The target is the beta subunit of p-cumate 2,3-dioxygenase from Bradyrhizobium.

Target sequence: MSTASLRSEIEDFLYREASLLDGWQLDEWLGLFAPDTFYGVPSPDAPDSNSDRSLYLIADDQTRLADRVTQLLGKEVWAERPRSRTRRMITNVVPNETANGDIEVWSNFALYRTRLDKIGVFFGRHNHLLQRVKGGFSIRRRLSVLDLESLQSVGKISFIL

Starting minibinder: NNNRKWYRYSIYIRYYEDGPIPREEEVEFYARAPFSDETVEEVVKEILRILGIDPENVIGVKVRPD

Folding the sequences together gives this model.
């Protein structure tokens, strides 16, 4: 498969993921993840997100991610009641095949969020590690790396980035 | 990242923001290594920075492992 063809296929996957998240279709979104997956959000402005001293705001294996989705969809979660309205823009998609056939993907994201008449913009890069499966891709790793210095201006991340 | 152990912690922060009634925040965070008494102060300072909470307004902090 040519690089341009692979990028187009990956873009379609990422746009579908963004659409699921913007629509709060979190059960379907969760179904995109592999059993051995990792979902992580390093803390903002961290100098070395892979060191033993780095902090993550979210660091989920499949079990914790499923629990997070259940909590977010629950009727008793006041932090997202009413739910945030989000609009994700995904650009600058750069796929790179790894030695074992998985595809590492960097992309830029901008997420516009409104809730209770407040507007915030979360932006940075996503890193996906994708495995080809029948009918598409499965997510083995999803990182959201914020280009923010802190959360002071945008508020808490009470939703999926 | 995928295979490394993660330690989950909750931090409870009482602080003044706008007036005489304190606020309470509970925040979860994750680290690659367990915290010692020596390192927890640095972690608390970093969490306060991330949340935009002025350390001079903080009246109580508790850090609990999962």
């Amino acid at each position: 498969m040519s690089t341009a063809s692979l990028r187009s296929e990956i873009e379609d996957f990422l746009y579908r993921e963004a659409s699921l998240l913007d629509g709060w279709q979190l059960d379907e979104w969760l179904g995109l993840f592999a059993p051995d997956t990792f979902y992580g959000v390093p803390s903002p402005d961290a100098p070395d997100s892979n060191s033993d001293r780095s902090l993550y705001l979210i660091a989920d294996d499949q079990t914790r991610l499923a629990d997070r989705v259940t909590q977010l969809l629950g009727k008793e979660v006041w932090a997202e009641r009413p739910r945030s309205r989000t609009r994700r823009m995904i650009t600058n998609v750069v796929p790179n095949e790894t030695a074992n056939g998985d595809i590492e993907v960097w992309s830029n994201f901008a997420l516009y969020r409104t809730r209770l008449d407040k507007i915030g913009v979360f932006f940075g890069r996503h890193n996906h590690l994708l495995q080809r499966v029948k009918g598409g891709f499965s997510i083995r790793r999803r990182l959201s790396v914020l280009d923010l210095e802190s959360l002071q201006s945008v508020g808490k991340i009470s939703f999926i980035l | 990242n995928n295979n490394r152990k993660w330690y989950r912690y909750s931090i409870y922060i009482r602080y003044y923001e706008d007036g005489p009634i304190p606020r309470e925040e509970e925040v979860e965070f994750y680290a690659r290594a367990p915290f010692s008494d020596e390192t927890v102060e640095e972690v608390v300072k970093e969490i306060l920075r991330i949340l935009g909470i002025d350390p001079e307004n903080v009246i109580g902090v508790k850090v609990r492992p999962d």

Every structure here is model-generated, and every effect on binding is predicted from those structures rather than measured.

## Design 1

If we introduce Ile50Ser, should we expect the binder to improve?

No, expect a steep decline. In the starting design, Ile50 sits in the binder's helix, nestles against the target's Pro44 and Leu151, and shares a backbone hydrogen bond with Leu151. With serine, no reliable bound arrangement emerges. A polar hydroxyl probably suits these nonpolar neighbours poorly.

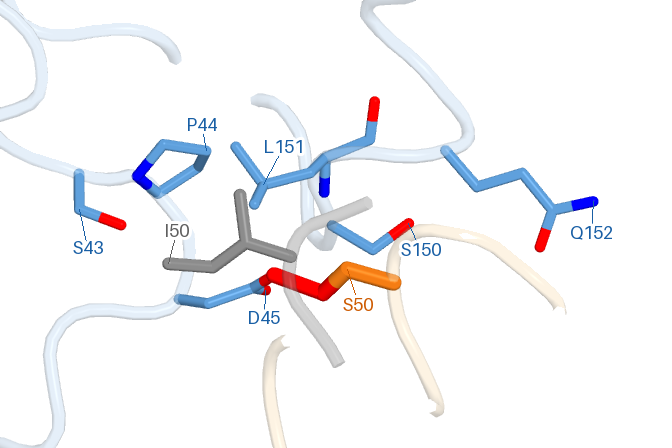
Ile50Ser, with the old side chain in gray, the new one in orange and target residues, including Pro44 and Leu151, in blue. Each close-up shows one of several predicted models, with close polar atoms joined by dashes; a bond that most other predictions lack is treated as absent in the text.

## Design 2

Does Arg49Glu/Ile50Tyr help, hurt or make no difference?

It is predicted to hurt badly, and the model cannot place the binder with any certainty. The binder's Arg49 normally donates hydrogen bonds to the backbone of the target's Pro44 and Glu149, which glutamate cannot do. Tyrosine may also be too bulky for position 50. Either swap could be responsible.

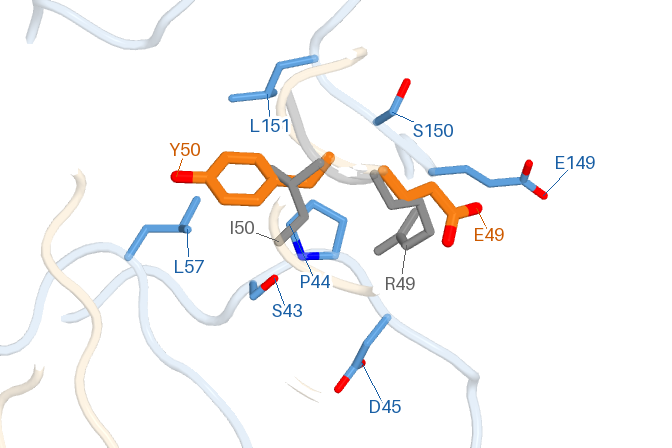
Arg49Glu/Ile50Tyr near the target's Pro44, Glu149 and Leu151.

## Design 3

Relative to the current lead, still the starting design, would Glu25Val/Phe29Glu be expected to raise or lower binding?

It is predicted to lower it sharply, and no dependable complex is found. Both swaps fall in the binder's second strand. Valine gives up Glu25's salt bridge to the target's Lys156, while glutamate puts a charge where Phe29 covers the target's Leu55. Burying that charge could be costly, though the swaps are not tested apart.

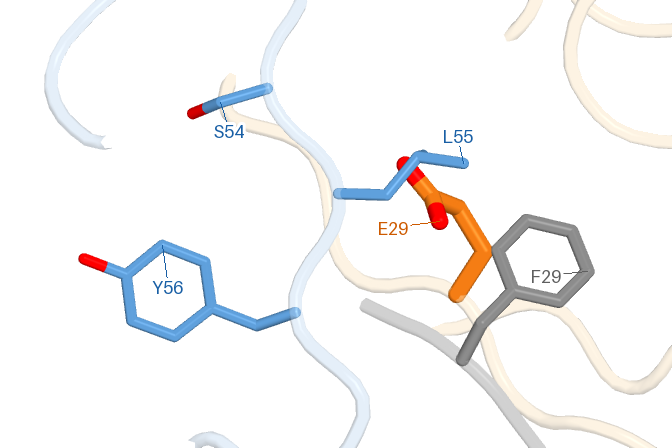
Phe29Glu beside the target's Leu55, with the variant laid onto the earlier design's pose.

## Design 4

Is Arg4His/Tyr30Asp better, worse or a tie?

Worse, by prediction. Binder position 4, in a loop, has no lasting contact before or after. The binder's Tyr30 pairs backbones with the target's Tyr56, lies along the strand from Tyr56 to Ala59 and hydrogen-bonds to Arg68. Aspartate keeps the pairing and gains a salt bridge to the target's Arg64, but covers only Ala59 and sits near the like-charged Asp60. New polar contacts apparently cannot replace the ring's broad coverage.

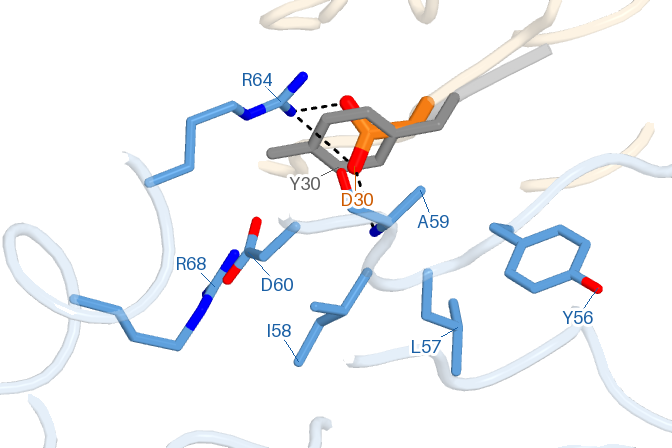
Tyr30Asp among the target's Tyr56 to Asp60, Arg64 and Arg68.

## Design 5

Would Phe35Val/Ile50Gln outcompete the current lead for the target?

No, it would plausibly lose by a wide margin, and how it would dock is unclear. The binder's loop residue Phe35 rests on the target's Leu55, which valine may be too short to reach. Glutamine brings a polar amide to the target's Pro44 and Leu151, echoing the serine result, but the blame cannot be divided.

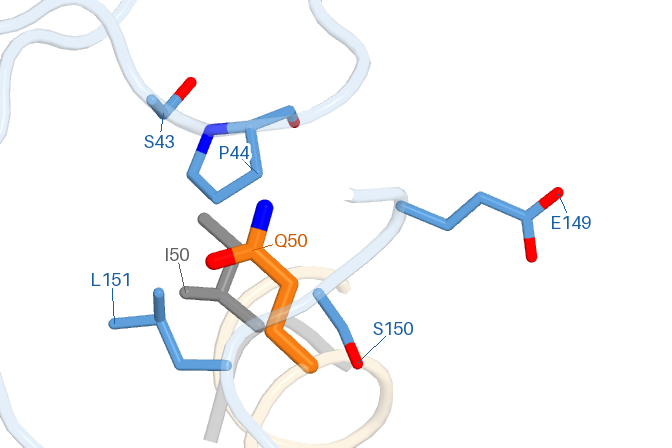
Ile50Gln near the target's Pro44 and Leu151, with the variant laid onto the earlier design's pose.

## Design 6

Should we expect an improvement from Tyr30Glu/Arg32Tyr?

No, expect a large drop. The binder shifts, leaving Glu30 just grazing the target's Leu57, and the binder's Glu25 loses its salt bridge. Loop position 32, previously at the fringe of the interface, takes over Tyr30's role: its new tyrosine pairs with the target's Tyr56, covers that strand and hydrogen-bonds to Arg68. This suggests the patch attracts an aromatic ring, even at the expense of the overall fit.

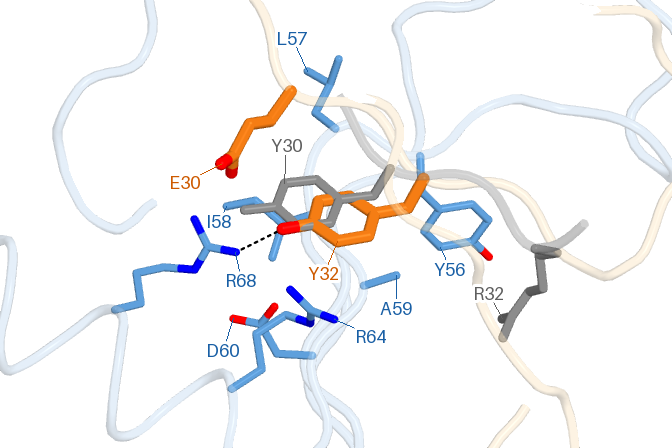
Tyr30Glu/Arg32Tyr by the target's Tyr56 to Ala59 and Arg68, with the old binder laid onto the new pose.

## Design 7

How does Asn2Asp rate: helpful, harmful or neutral?

Neutral, as modelled. Neither residue holds a consistent contact from this loop at the binder's tip. The salt bridge between the binder's Glu25 and the target's Lys156 disappears without an evident penalty, so it seems dispensable.

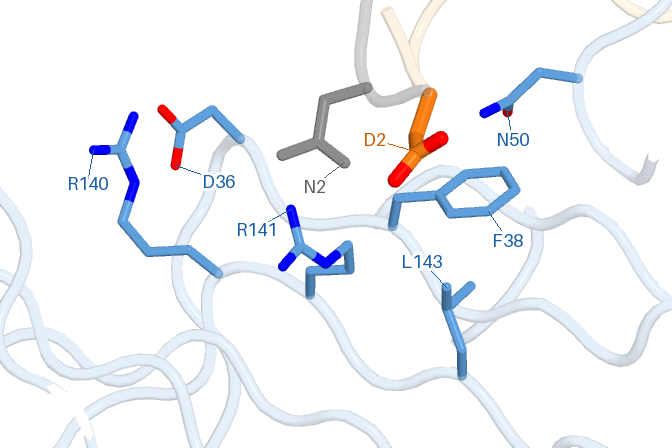
Asn2Asp with the target's Asp36, Phe38 and Arg140.

## Design 8

Would Phe35Ile/Ile50His be expected to raise or lower binding relative to the current lead?

Lower it greatly, according to the prediction, with no trustworthy bound structure to inspect. Isoleucine removes the binder's ring from beside the target's Leu55, and histidine offers a polar ring to the target's Pro44 and Leu151. The same positions change as in design 5, so their effects remain entangled.

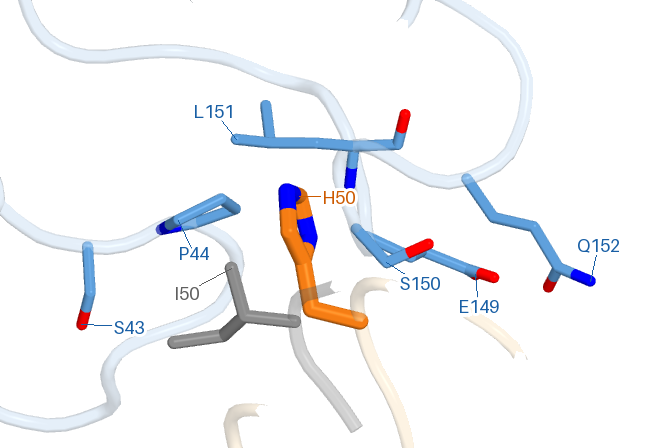
Ile50His near the target's Pro44 and Leu151, with the variant laid onto the earlier design's pose.

## Design 9

Which tag fits Val43Ala: better, worse or tie?

Better, the prediction says, and it becomes the current lead. This binder helix position touches the target's Leu55 with either side chain, so the gains appear elsewhere. The binder's Ala31 and Phe35 now meet the target's Arg53, and its Arg32 forms a backbone hydrogen bond with the target's Asp52. The smaller residue may let the binder settle closer to that target loop.

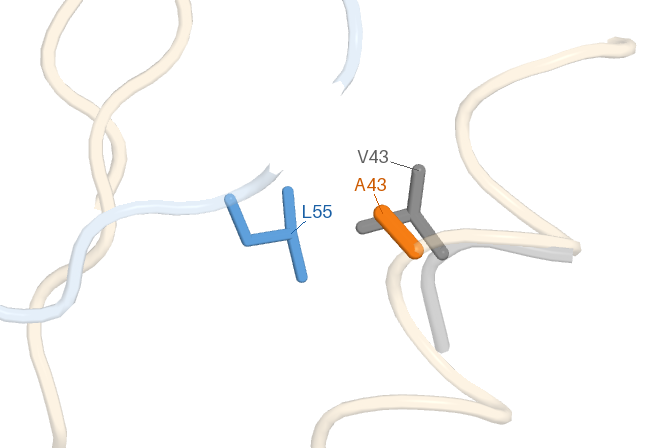
Val43Ala against the target's Leu55.

## Design 10

Could Trp6Phe/Arg32Lys outcompete the current lead?

Plausibly not; they look evenly matched. At binder loop position 6, phenylalanine fits against the target's Phe38, Tyr56 and Ala59 as tryptophan does. Lys32 keeps the backbone bond to the target's Asp52 but drops arginine's hydrogen bonds to Ser49, Ser51 and Tyr56, which therefore seem optional. The binder's Phe35 also leaves the target's Arg53 and Leu55. Neither swap is kept.

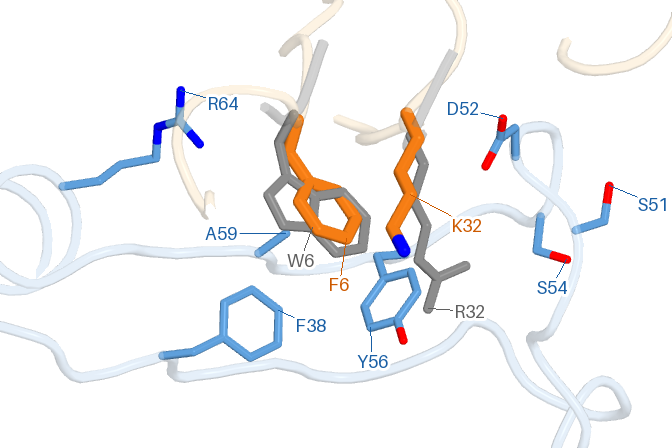
Trp6Phe/Arg32Lys with the target's Phe38, Asp52, Tyr56 and Ala59.

## Design 11

If we introduce Thr39Gln/Arg49Trp, should the binder improve?

No, a major decline is expected. In the binder's helix, glutamine keeps Thr39's contact with the target's Arg53. Trp49 leans on the target's Ser150 and makes a hydrogen bond with Gln152, but arginine's bonds to the backbone of Pro44 and Glu149 are gone. That loss is the likelier cause, although neither swap is tried alone.

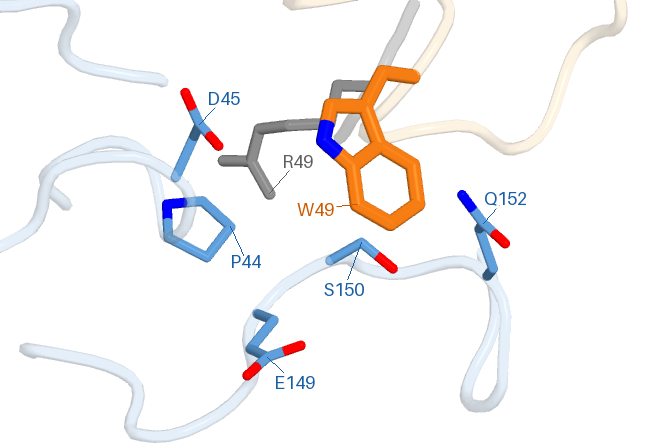
Arg49Trp by the target's Pro44, Glu149, Ser150 and Gln152.

## Design 12

Does Phe29Ser help, hurt or leave things level?

It is computed to hurt. Serine still touches the target's Leu55 from the binder's second strand, but offers far less nonpolar surface. Nearby, the binder's Ala31 and Phe35 slip off the target's Arg53, and a new salt bridge there from the binder's Glu42 does not compensate. Leu55 appears to prefer a hydrophobic cover.

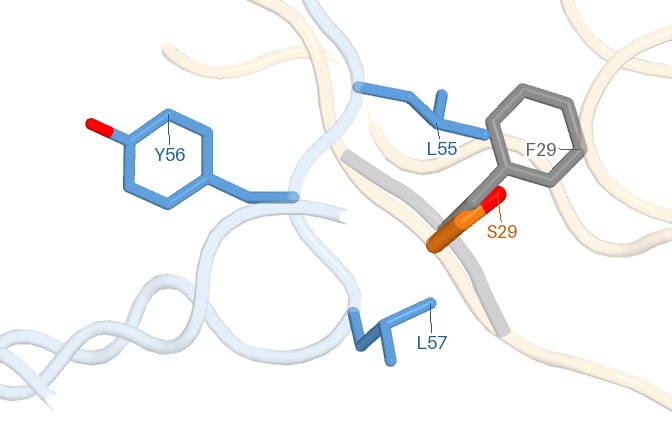
Phe29Ser beside the target's Leu55, Tyr56 and Leu57.

## Design 13

Compared with the current lead, is Glu28Asp/Phe35Met predicted to raise or lower binding?

Lower it, most likely. Glu28, on the binder's second strand, forms a salt bridge with the target's Arg64 that the shorter aspartate fails to keep. Phe35 lies against the target's Arg53 and Leu55, whereas methionine only brushes Leu55. The binder's Arg32 and Ala33 also lose their backbone bonds to the target's Asp52. Both swaps thin the interface, so either may matter.

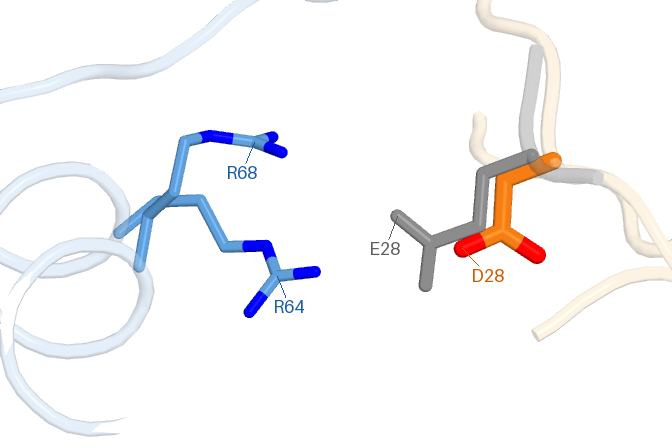
Glu28Asp with the target's Arg64 and Arg68.

## Design 14

Is Ala31Ser best tagged better, worse or tie?

A predicted tie, so alanine stays. Ala31, in the binder's second strand, touches the target's Arg53, while serine merely skims Asp52 and Ser54. Some neighbouring contacts with that target loop fade, but the binder's Glu42 gains a salt bridge to Arg53. The changes may simply cancel.

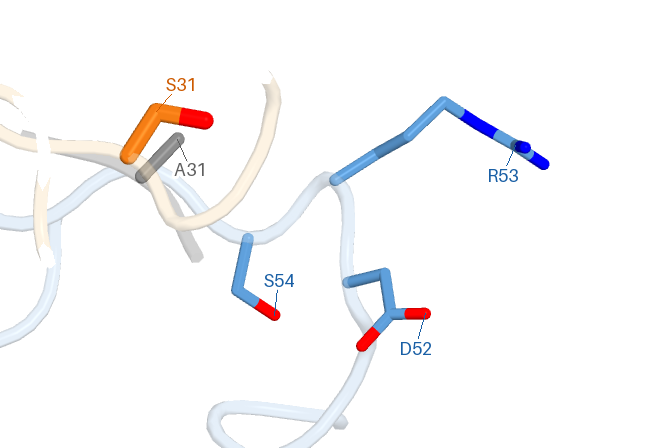
Ala31Ser next to the target's Asp52, Arg53 and Ser54.

## Design 15

Would Asn2His/Trp6Met beat the current lead in a contest for the target?

No, plausibly it would lose. In the current lead, the binder's Asn2 does reach the target, touching Thr37 and Phe38 and hydrogen-bonding to the backbone of Asp36 and Arg140. Histidine holds none of these. The binder's Met6 keeps the target's Tyr56 and Ala59 but misses Phe38. An aromatic ring may fill this spot better, though the change at position 2 clouds that inference.

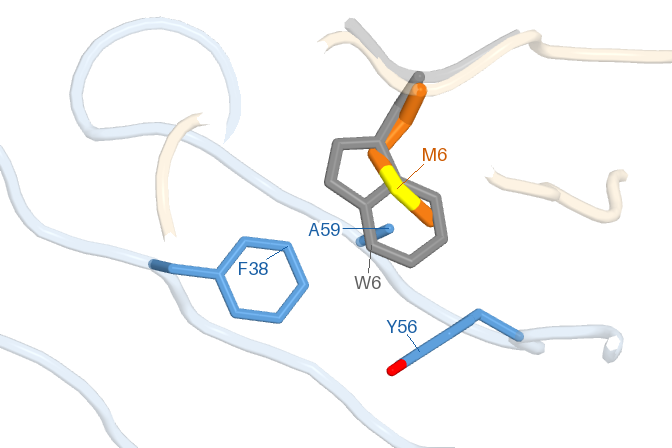
Trp6Met with the target's Phe38, Tyr56 and Ala59.

## Design 16

With Leu51Phe, should we expect a better binder?

No, expect no meaningful change. Leu51, in the binder's helix, hardly reaches the target's Gln152, while phenylalanine settles against Leu151 and Lys156. Elsewhere, the binder's Arg4 and Thr39 let go of the target's Asp52 and Arg53, respectively, perhaps offsetting the gain. The swap is not kept.

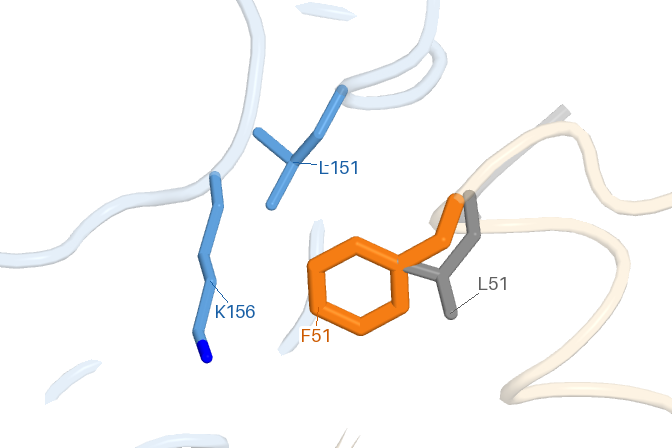
Leu51Phe against the target's Leu151 and Lys156.

## Design 17

Is Ile50Ala helpful, harmful or neutral?

Neutral in the prediction, so isoleucine stays in the current lead. Alanine retains the contact with the target's Pro44 and the backbone bond to Leu151, losing only the packing against Leu151. Bulk is apparently not essential here. That points to polarity as serine's problem, although serine was tried before Val43Ala was in place.

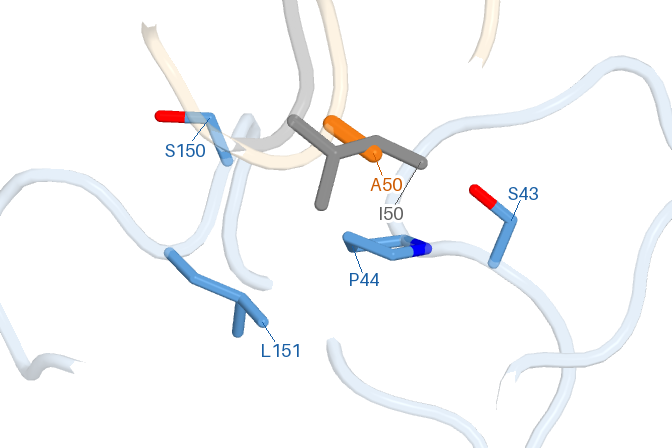
Ile50Ala near the target's Pro44 and Leu151.

## Design 18

Relative to the current lead, would Tyr30Phe/Ile50Val be expected to raise or lower binding?

Raise it, most likely, and both swaps carry forward. The binder's Phe30 preserves the backbone pairing and coverage of the target's Tyr56 to Ala59, trading the hydroxyl's bonds to Arg64 and Arg68 for packing against Arg64. The binder's Val50 keeps isoleucine's contacts and also touches the target's Leu57. Nonpolar fit seems to matter more than the hydroxyl, but neither swap can take sole credit.

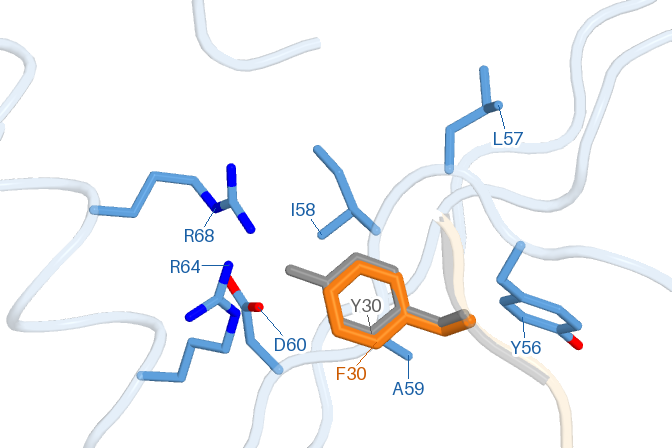
Tyr30Phe along the target's Tyr56 to Ala59, with Arg64 and Arg68.

## Design 19

Does Trp6Phe/Thr39Phe come out better, worse or tied?

Better, as computed, and both swaps are kept. The binder's Phe6 holds the same target residues as tryptophan. Phe39 spans the target's Arg53 and Leu55, where threonine meets only Arg53, and the binder's Phe35 withdraws from both. The binder's Glu38 and Glu42 close around Arg53, with Glu38 gaining a salt bridge. The new contacts point toward Phe39, though it is never tested alone.

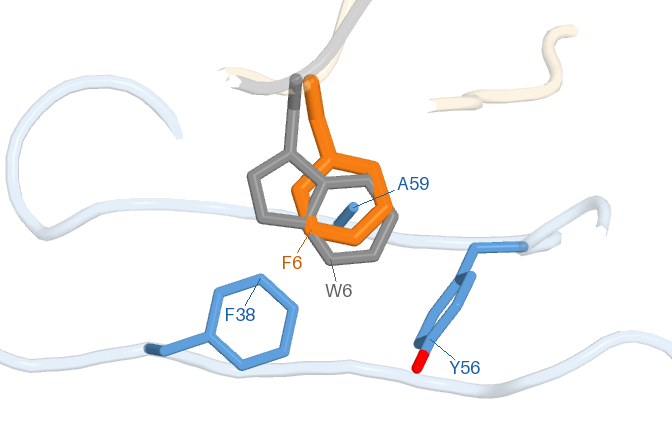
Trp6Phe with the target's Phe38, Tyr56 and Ala59.

## The resulting binder

The best design overall is design 19, which carries Trp6Phe/Tyr30Phe/Thr39Phe/Val43Ala/Ile50Val. It is predicted to bind far better than the start, with a confidently modelled interface.

Final sequence: NNNRKFYRYSIYIRYYEDGPIPREEEVEFFARAPFSDEFVEEAVKEILRVLGIDPENVIGVKVRPD

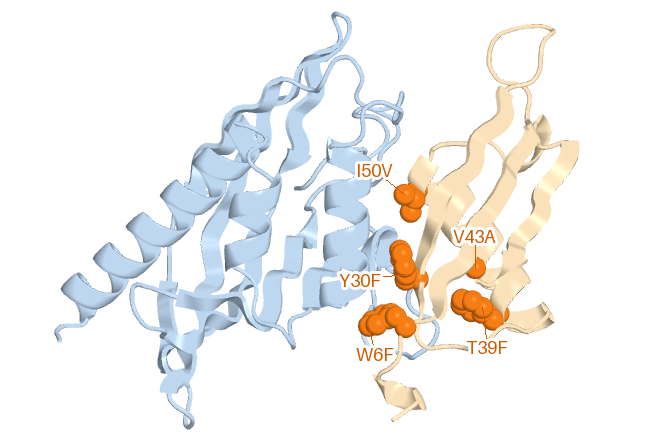
The whole final complex, with the target in pale blue, the binder in pale orange and side chains that differ from the start as orange spheres.

## What does this target want from a binder?

The predictions favor nonpolar cover along the target's Leu55 to Ala59. Binder position 30 should pair backbones with the target's Tyr56 and lay an aromatic ring along that strand, with no need for a hydroxyl. Position 6 suits phenylalanine or tryptophan against the target's Phe38. Around the target's Leu55, the favored arrangement is phenylalanine at binder positions 29 and 39, with a small alanine at 43.

At the target's Pro44 and Leu151, the predictions favor a compact nonpolar residue at binder position 50, such as valine, isoleucine or alanine, beside an Arg49 that bonds to the target's backbone. Near the target's Asp52 and Arg53, the best design uses backbone bonds from binder positions 32 and 33 and salt bridges from its Glu38 and Glu42.

The predictions argue against polar residues at binder positions 29 and 50, acids at 30 and replacing Arg49, although much of that evidence comes from paired swaps. Extra contacts alone bring no assured gain in predicted binding, especially when they come at the cost of these anchors.